Reading the binding site on an archaeal ABM domain protein

A tryptophan sits in a helical stretch of this target, with phenylalanines and methionines close by and a few beta strands alongside. The protein is an archaeal ABM domain-containing protein (the sequence may be just one domain of it), and the binder is a nanobody. Every structure and every effect on binding here is computed, not measured.

Target sequence: MILVQNHLKVKKEYAEAFENAFRNSAHSVDGFPGFVRNEVLRPIKGEEYIVAAYWATMDDFKRWMGSDQFRKAHSGGKLPSEAFNGESRITIHETI

Starting nanobody: QVQLVESGGGLVQAGGSLRLSCAASGFSGGFLFSYWYRQAPGKEREWVAAIDKDGSFIRYADSVKGRFTISRDNAKNTVYLQMNSLKPEDTAVYYCNVIKGFVIFADNSYWGQGTQVTVSA

Numbering runs sequentially along each chain, without an antibody scheme. Mutations are always in the nanobody, and each round is compared with the working design, the best one so far.

Round 1 changes glycine 26 to leucine and phenylalanine 33 to tyrosine in CDR1, and phenylalanine 102 to lysine in CDR3. Gly26 has no steady contact, Phe33 rests on target Met65 and Gly66, and Phe102 lies among target Val4, Ala53, Trp64, Phe70, His74 and Ile90, with a backbone hydrogen bond to Asn6. The set is predicted to be damaging, and no reliable pose emerges. Burying a charge in that greasy pocket is a plausible cause, though it isn't tested alone.

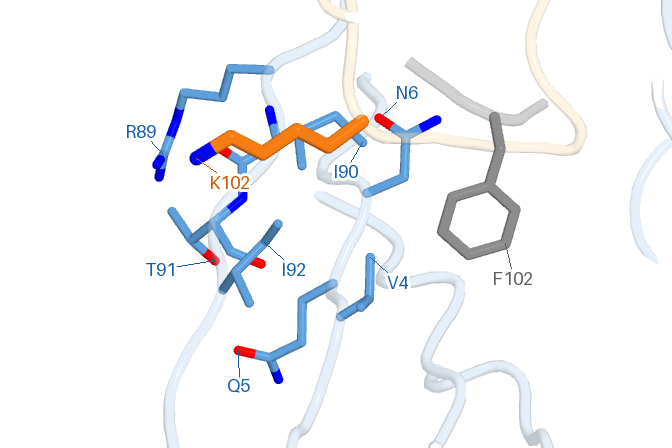
Phenylalanine 102 to lysine, overlaid on the earlier pose near target Val4, Asn6 and Ile90, with the old side chain gray, the new one orange and the target blue. Only one of the repeated predictions is pictured each time, with dashes for its possible hydrogen bonds; only those that persist from model to model count as bonds in the text.

Round 2 combines tyrosine 35 to arginine, aspartate 54 to serine and phenylalanine 102 to threonine. Tyr35 hydrogen bonds to the backbone of target Met65 and touches Arg71, Asp54 in CDR2 pairs with target Lys62, and Phe102 fills the pocket. The prediction is that this is damaging, again without a trustworthy pose. Losing a salt bridge, shrinking the pocket residue and putting arginine beside arginine could each contribute.

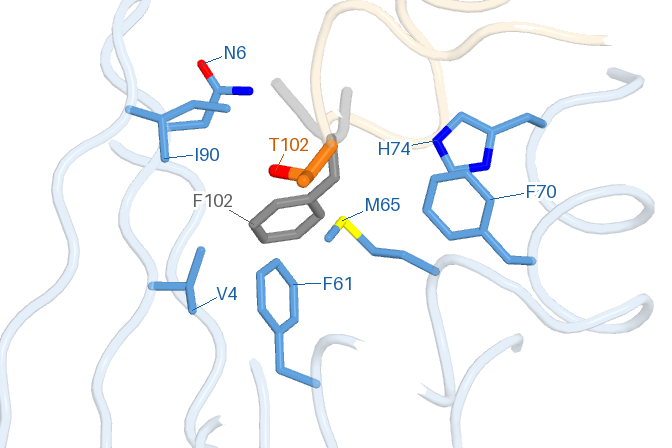
Phenylalanine 102 to threonine, with target Phe61, Met65, Phe70 and Ile90.

Round 3 changes only the pocket residue, phenylalanine 102 to leucine. It is predicted to be tolerated, with essentially no change, and is not kept. Leucine settles against target Phe61, Met65, Phe70 and Ile90, which suggests that hydrophobic bulk matters more here than an aromatic ring.

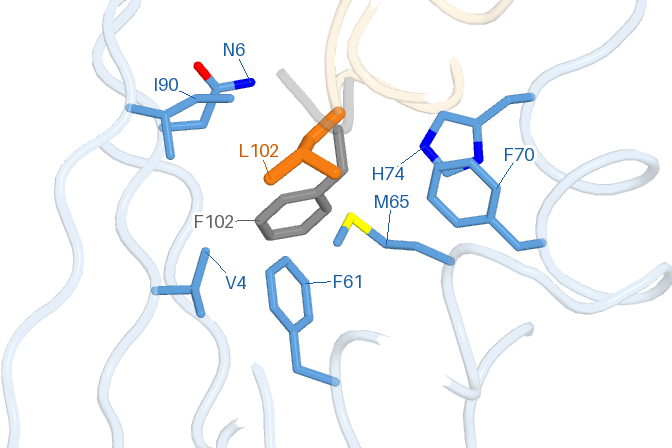
Phenylalanine 102 to leucine among target Phe61, Met65, Phe70 and Ile90.

Round 4 takes alanine 106 to leucine in CDR3, where the alanine touches only target Phe84. This is predicted to be advantageous and joins the working design. Leucine keeps Phe84 and reaches target Leu8 and Phe18, probably filling space that a methyl group leaves empty. The loop also resettles: Phe102 and Val103 gain target Val51, while Phe102 gives up Phe70, His74 and its bond to Asn6.

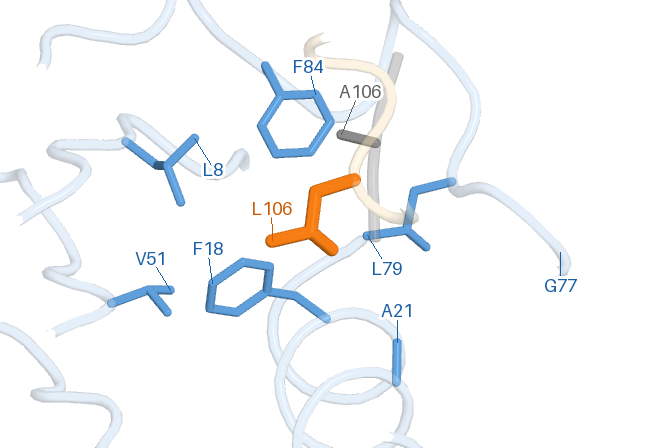
Alanine 106 to leucine beside target Leu8, Phe18 and Phe84.

Round 5 is serine 109 to glutamate, at a CDR3 position that only grazes target His74 and Lys78. It is predicted to be strongly damaging. The glutamate makes a salt bridge to target Arg71 and a backbone bond to His74, but the nanobody shifts, and Phe102 and Val103 come off target Val51. The new ion pair seems to cost more in fit than it returns.

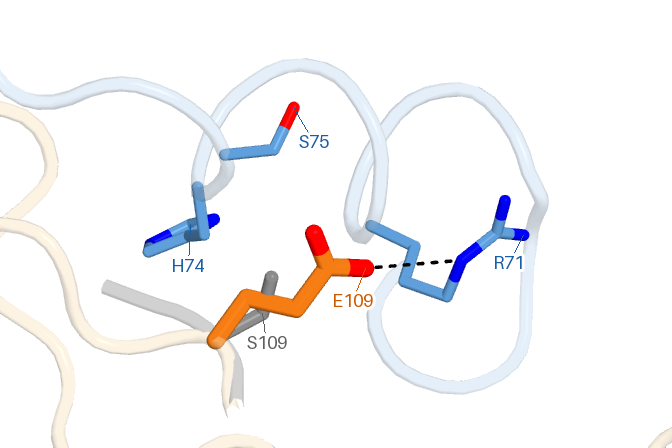
Serine 109 to glutamate near target Arg71, His74 and Ser75, with the old binder overlaid on the new pose.

Round 6 swaps isoleucine 99 to leucine, where CDR3 leans on target Phe70. The swap is predicted to be tolerated, making no real difference, and Ile99 stays. Leucine holds the same contact, so either isomer seems to serve.

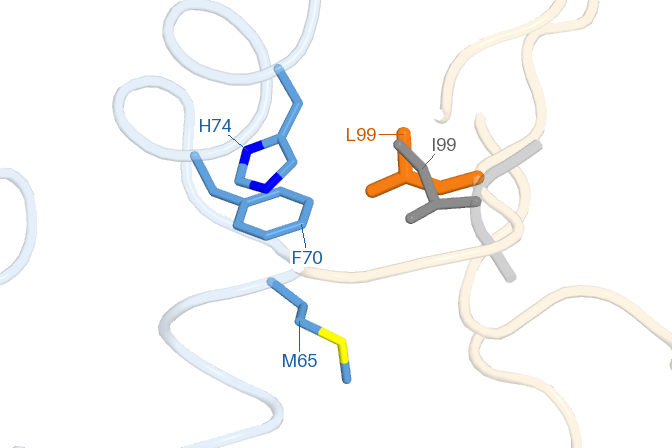
Isoleucine 99 to leucine, with target Met65, Phe70 and His74.

Round 7 brings tyrosine 35 to proline, aspartate 52 to glutamine and asparagine 97 to aspartate. Tyr35 bonds to the backbone of target Met65, Asp52 pairs with target Lys62, and Asn97 has no steady partner. Together they are predicted to be severely damaging, and the complex has no dependable pose. Two polar anchors are removed, and proline may also distort the nanobody's strand.

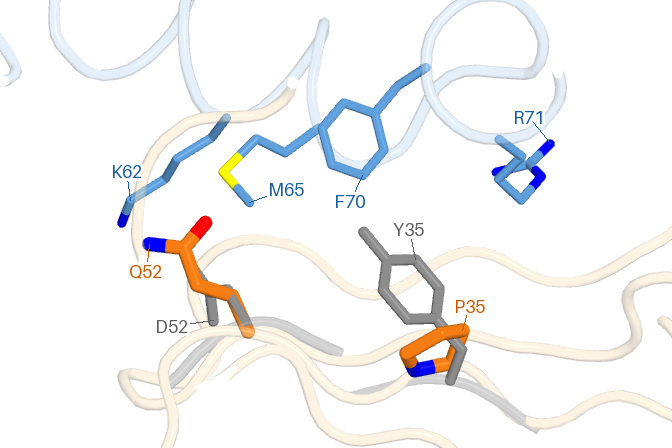
Aspartate 52 to glutamine and tyrosine 35 to proline, overlaid on the earlier pose by target Lys62, Met65 and Arg71.

Round 8 is phenylalanine 57 to serine, at a CDR2 ring lying across target Lys62, Arg63 and Gly66. The change is predicted to be highly damaging. Serine touches only Lys62, the pose moves, and the salt bridges from Asp52 to target Lys62 and from Lys100 to target Glu87 both break. The ring probably braces the nanobody against this helix, using the hydrocarbon stems of the basic side chains.

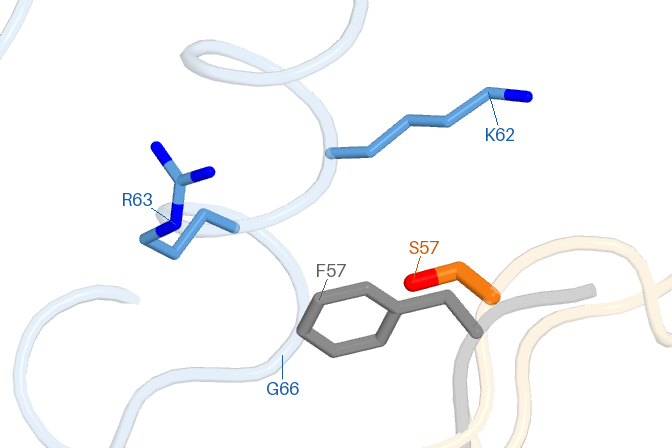
Phenylalanine 57 to serine against target Lys62, Arg63 and Gly66.

Round 9 makes isoleucine 99 to leucine, phenylalanine 102 to glutamate and valine 103 to asparagine. Ile99 touches target Phe70, Phe102 now sits against target Val4, Gln5, Asn6, Val51, Ala53, Phe61 and Trp64, and Val103 shares Val51. The trio is predicted to be damaging. In a shifted pose, Glu102 has only target Ile90 and a backbone bond to Asn6, while Asn103 moves to target Leu8 and Phe84. Since Leu99 alone is tolerated, the polar groups in a hydrophobic cleft are the likelier problem.

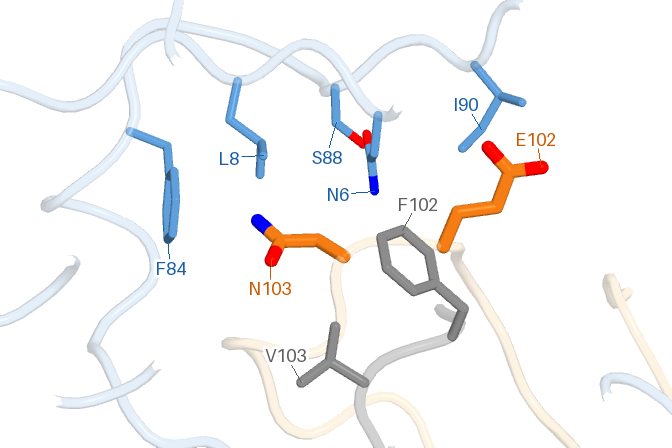
Phenylalanine 102 to glutamate and valine 103 to asparagine near target Asn6, Leu8, Phe84 and Ile90, with the old binder overlaid on the new pose.

Round 10 enlarges phenylalanine 33 to tryptophan, where the ring meets target Lys62, Met65 and Gly66. This is predicted to be very damaging. Tryptophan keeps Met65 and Gly66 but loses Lys62, and Phe102 trades target Val51 and Trp64 for Phe70 and Ile90. Extra bulk against the helix may change how CDR3 seats in the pocket.

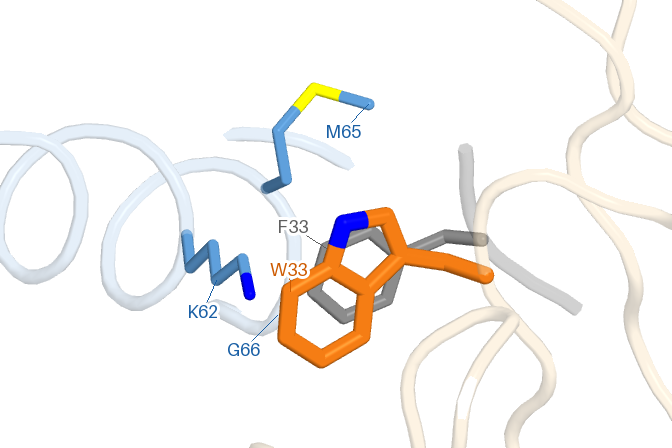
Phenylalanine 33 to tryptophan at target Lys62, Met65 and Gly66.

Round 11 changes phenylalanine 27 to tyrosine, a CDR1 residue that just brushes target Glu87. The added hydroxyl is predicted to be strongly damaging. Tyrosine is equally peripheral, yet the pose shifts, Lys100 loses target Glu87, and Phe102 loses target Val51 and Phe61. The local contacts don't explain why.

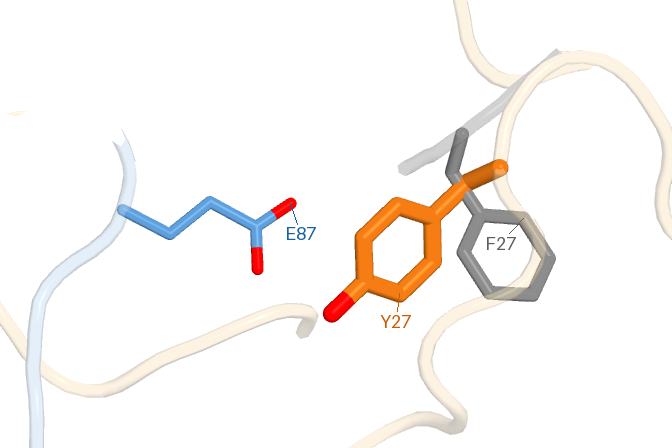
Phenylalanine 27 to tyrosine near target Glu87, with the old binder overlaid on the new pose.

Round 12 is phenylalanine 105 to tyrosine. This CDR3 ring nestles against target Ala21 and Phe22, and its backbone bonds to that of target Leu79. The mutation is predicted to be severely damaging, leaving no credible pose. The site probably offers neither room nor a partner for a hydroxyl.

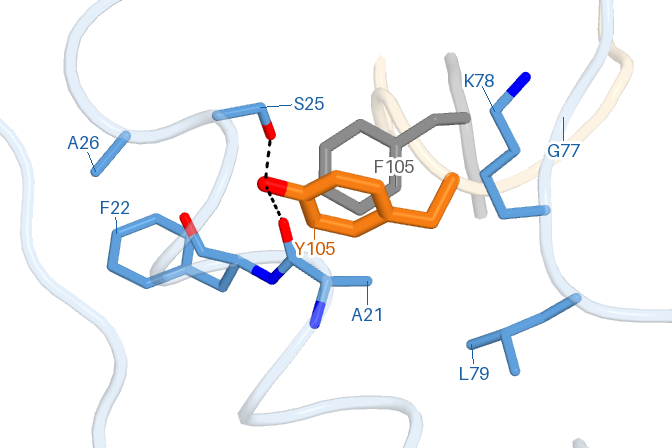
Phenylalanine 105 to tyrosine, with target Ala21, Phe22 and Leu79.

Round 13 groups valine 103 to asparagine, leucine 106 to serine and aspartate 107 to glycine. Val103 contacts target Val51, Leu106 covers target Leu8, Phe18 and Phe84, and Asp107 skims target Lys78, Leu79 and Ser81. The group is predicted to be highly damaging. The pose shifts, Asn103 lands on target Leu8 and Phe84, Ser106 retains only Phe84, and Gly107 makes little contact. Lost hydrophobic surface and a floppier loop are both possible reasons.

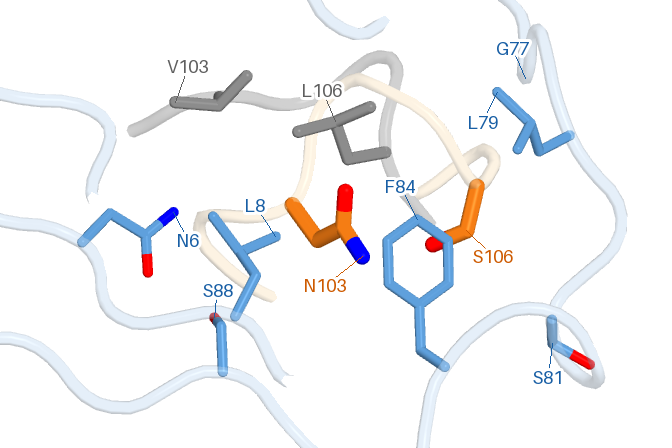
Leucine 106 to serine and valine 103 to asparagine near target Leu8, Leu79 and Phe84.

Round 14 makes leucine 32 to phenylalanine, leucine 106 to isoleucine and aspartate 107 to serine. Leu32 in CDR1 lies on target Phe61 and Met65, while Leu106 and Asp107 start as in the previous round. This is predicted to be strongly advantageous, and all three enter the working design. Phe32 itself has no steady contact, but its neighbor Phe31 now reaches target Phe61 and Ile90, and Ser28 hydrogen bonds to target Glu87. Ile106 keeps just Phe84, and Ser107 bonds to the backbone of target Leu79. A rearranged CDR1 and a better tethered CDR3 could both help, and the credit can't be divided.

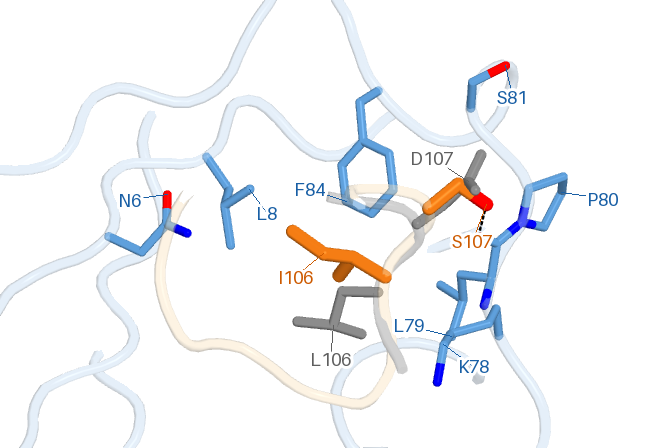
Leucine 106 to isoleucine and aspartate 107 to serine by target Leu79, Ser81 and Phe84.

Round 15 tries serine 56 to threonine, isoleucine 99 to leucine and asparagine 108 to histidine. Ser56 hydrogen bonds to target Lys62, Ile99 touches target Phe70 and His74, and Asn108 bonds to His74. The result is predicted to be very damaging. In the altered pose Thr56 hardly reaches Lys62, Leu99 lies on target Met65 and Phe70, His108 moves to target Phe84 and Glu87, and the new contacts of Ser28 and Phe31 go. The small polar side chains may be what keeps the loops in register.

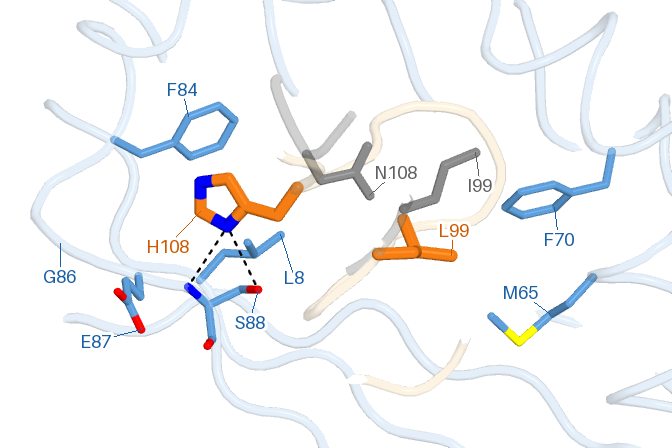
Isoleucine 99 to leucine and asparagine 108 to histidine, with target Met65, Phe70, Phe84 and Glu87.

Round 16 changes phenylalanine 31 to tyrosine, phenylalanine 33 to aspartate and aspartate 52 to threonine. Phe31 sits among target Phe61, Met65, Ile90 and Ile92, Phe33 rests on target Lys62 and Met65, and Asp52 pairs with Lys62. These are predicted to be severely damaging, with no convincing pose. Making both hydrophobic contacts more polar while deleting a salt bridge is probably too much.

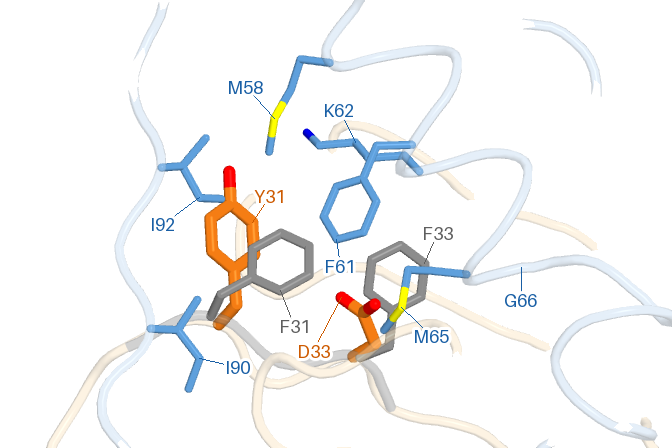
Phenylalanine 31 to tyrosine and phenylalanine 33 to aspartate, overlaid on the earlier pose by target Phe61, Lys62, Met65 and Ile90.

Round 17 takes serine 56 to arginine, arginine 59 to threonine and phenylalanine 105 to glutamine. Ser56 bonds to target Lys62, Arg59 sits near the like charge of target Arg63, and Phe105 engages target Phe18, Ala21, Phe22 and Leu79. The combination is predicted to be strongly damaging. The pose moves, Thr59 grazes target Gly66, and neither Arg56 nor Gln105 finds a steady partner. Any relief from removing Arg59 is presumably outweighed by losing the ring and putting a positive charge near Lys62.

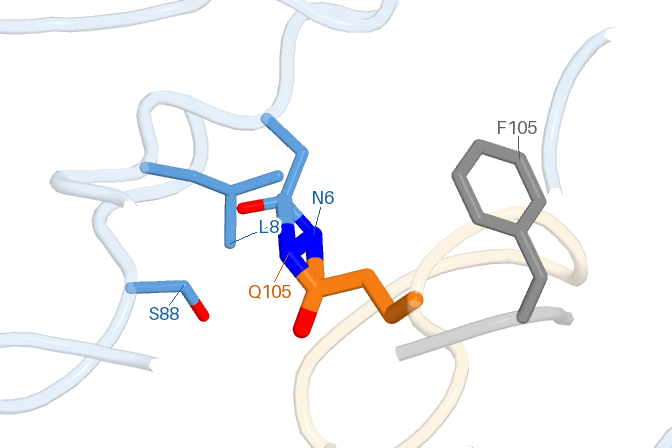
Phenylalanine 105 to glutamine near target Asn6, Leu8 and Ser88, with the old binder overlaid on the new pose.

Round 18 is serine 28 to glycine, phenylalanine 31 to isoleucine and serine 56 to glutamine. The serines bond to target Glu87 and Lys62 respectively, and Phe31 occupies the patch around target Phe61 and Ile90. This is predicted to be highly damaging. None of the replacements holds a steady contact. Phe32 steps onto target Met65 and Ile90, but apparently cannot make up for the losses.

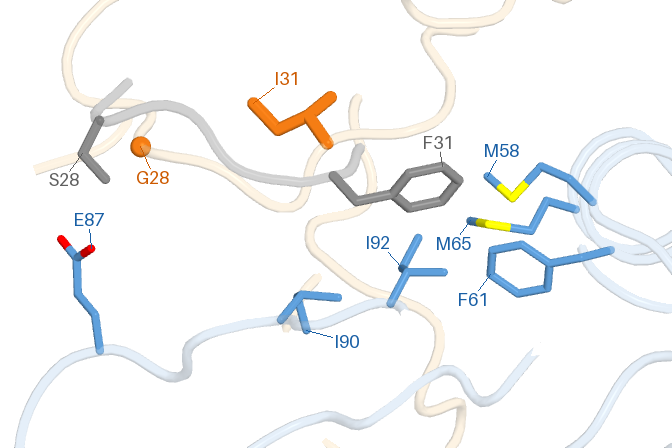
Phenylalanine 31 to isoleucine and serine 28 to glycine, with target Phe61, Met65, Glu87 and Ile90.

Round 19 makes valine 103 to threonine, isoleucine 104 to leucine and serine 107 to threonine. Val103 touches target Asn6 and Val51, Ile104 fits among target Ser25, Phe70, Ala73 and His74 with a backbone bond to Lys78, and Ser107 bonds to target Leu79. These conservative swaps are predicted to be very damaging. Thr103 loses Val51 and bonds through its backbone to His74, Leu104 relocates to target Asn38 and Trp64, Thr107 lets go, and Phe31 leaves its patch. The loop seems sensitive to exact side chain shape.

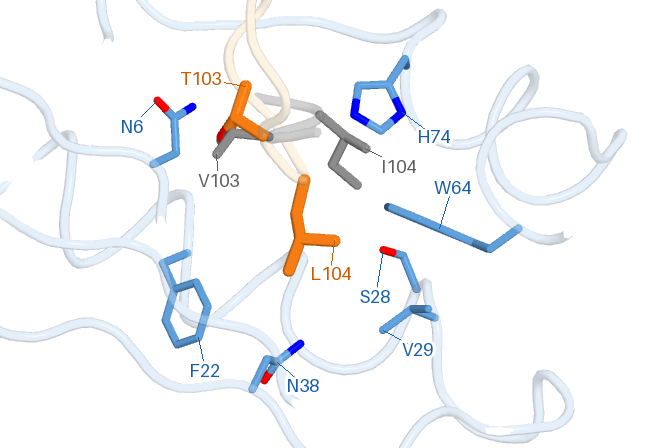
Isoleucine 104 to leucine and valine 103 to threonine near target Asn6, Asn38, Trp64 and His74.

The best design overall is the one from round 14, with Phe32, Ile106 and Ser107. It is predicted to be a large improvement on the start, though its modelled interface is only moderately confident.

Final nanobody: QVQLVESGGGLVQAGGSLRLSCAASGFSGGFFFSYWYRQAPGKEREWVAAIDKDGSFIRYADSVKGRFTISRDNAKNTVYLQMNSLKPEDTAVYYCNVIKGFVIFISNSYWGQGTQVTVSA

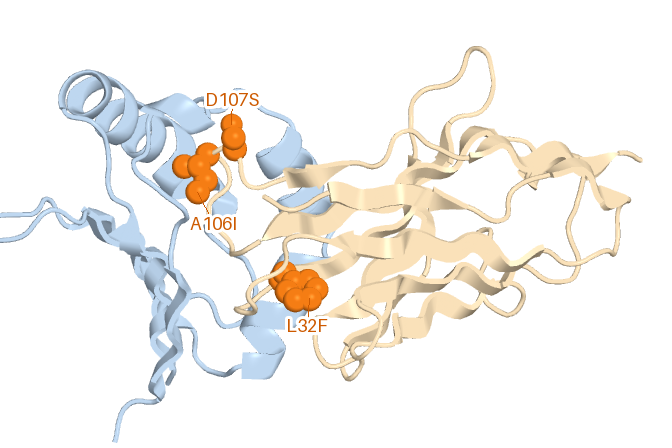
The whole final complex, with the target pale blue, the nanobody pale orange and the side chains that differ from the start as orange spheres.

For this target, the predictions favor a hydrophobic CDR3 tip. That means phenylalanine at 102 in the pocket by target Trp64 (leucine is tolerated in the starting design), valine and isoleucine at 103 and 104, phenylalanine at 105 against target Ala21 and Phe22, and leucine or isoleucine at 106 on target Phe84. They also favor the nanobody's Phe31, Phe33 and Phe57 along the helix carrying target Met65.

Around that core, the favored design uses well placed polar groups: Asp52 and Ser56 for target Lys62, Lys100 and Ser28 for target Glu87, Tyr35 and Ser107 for the target backbone, and Asn108 for target His74. Much of that evidence comes from grouped mutations, so individual contributions remain uncertain. The predictions argue against polar or charged side chains in the CDR3 tip, a hydroxyl on Phe27 or Phe105, tryptophan at 33, serine at 57, and a new salt bridge, like that of Glu109, that comes at the expense of the buried fit.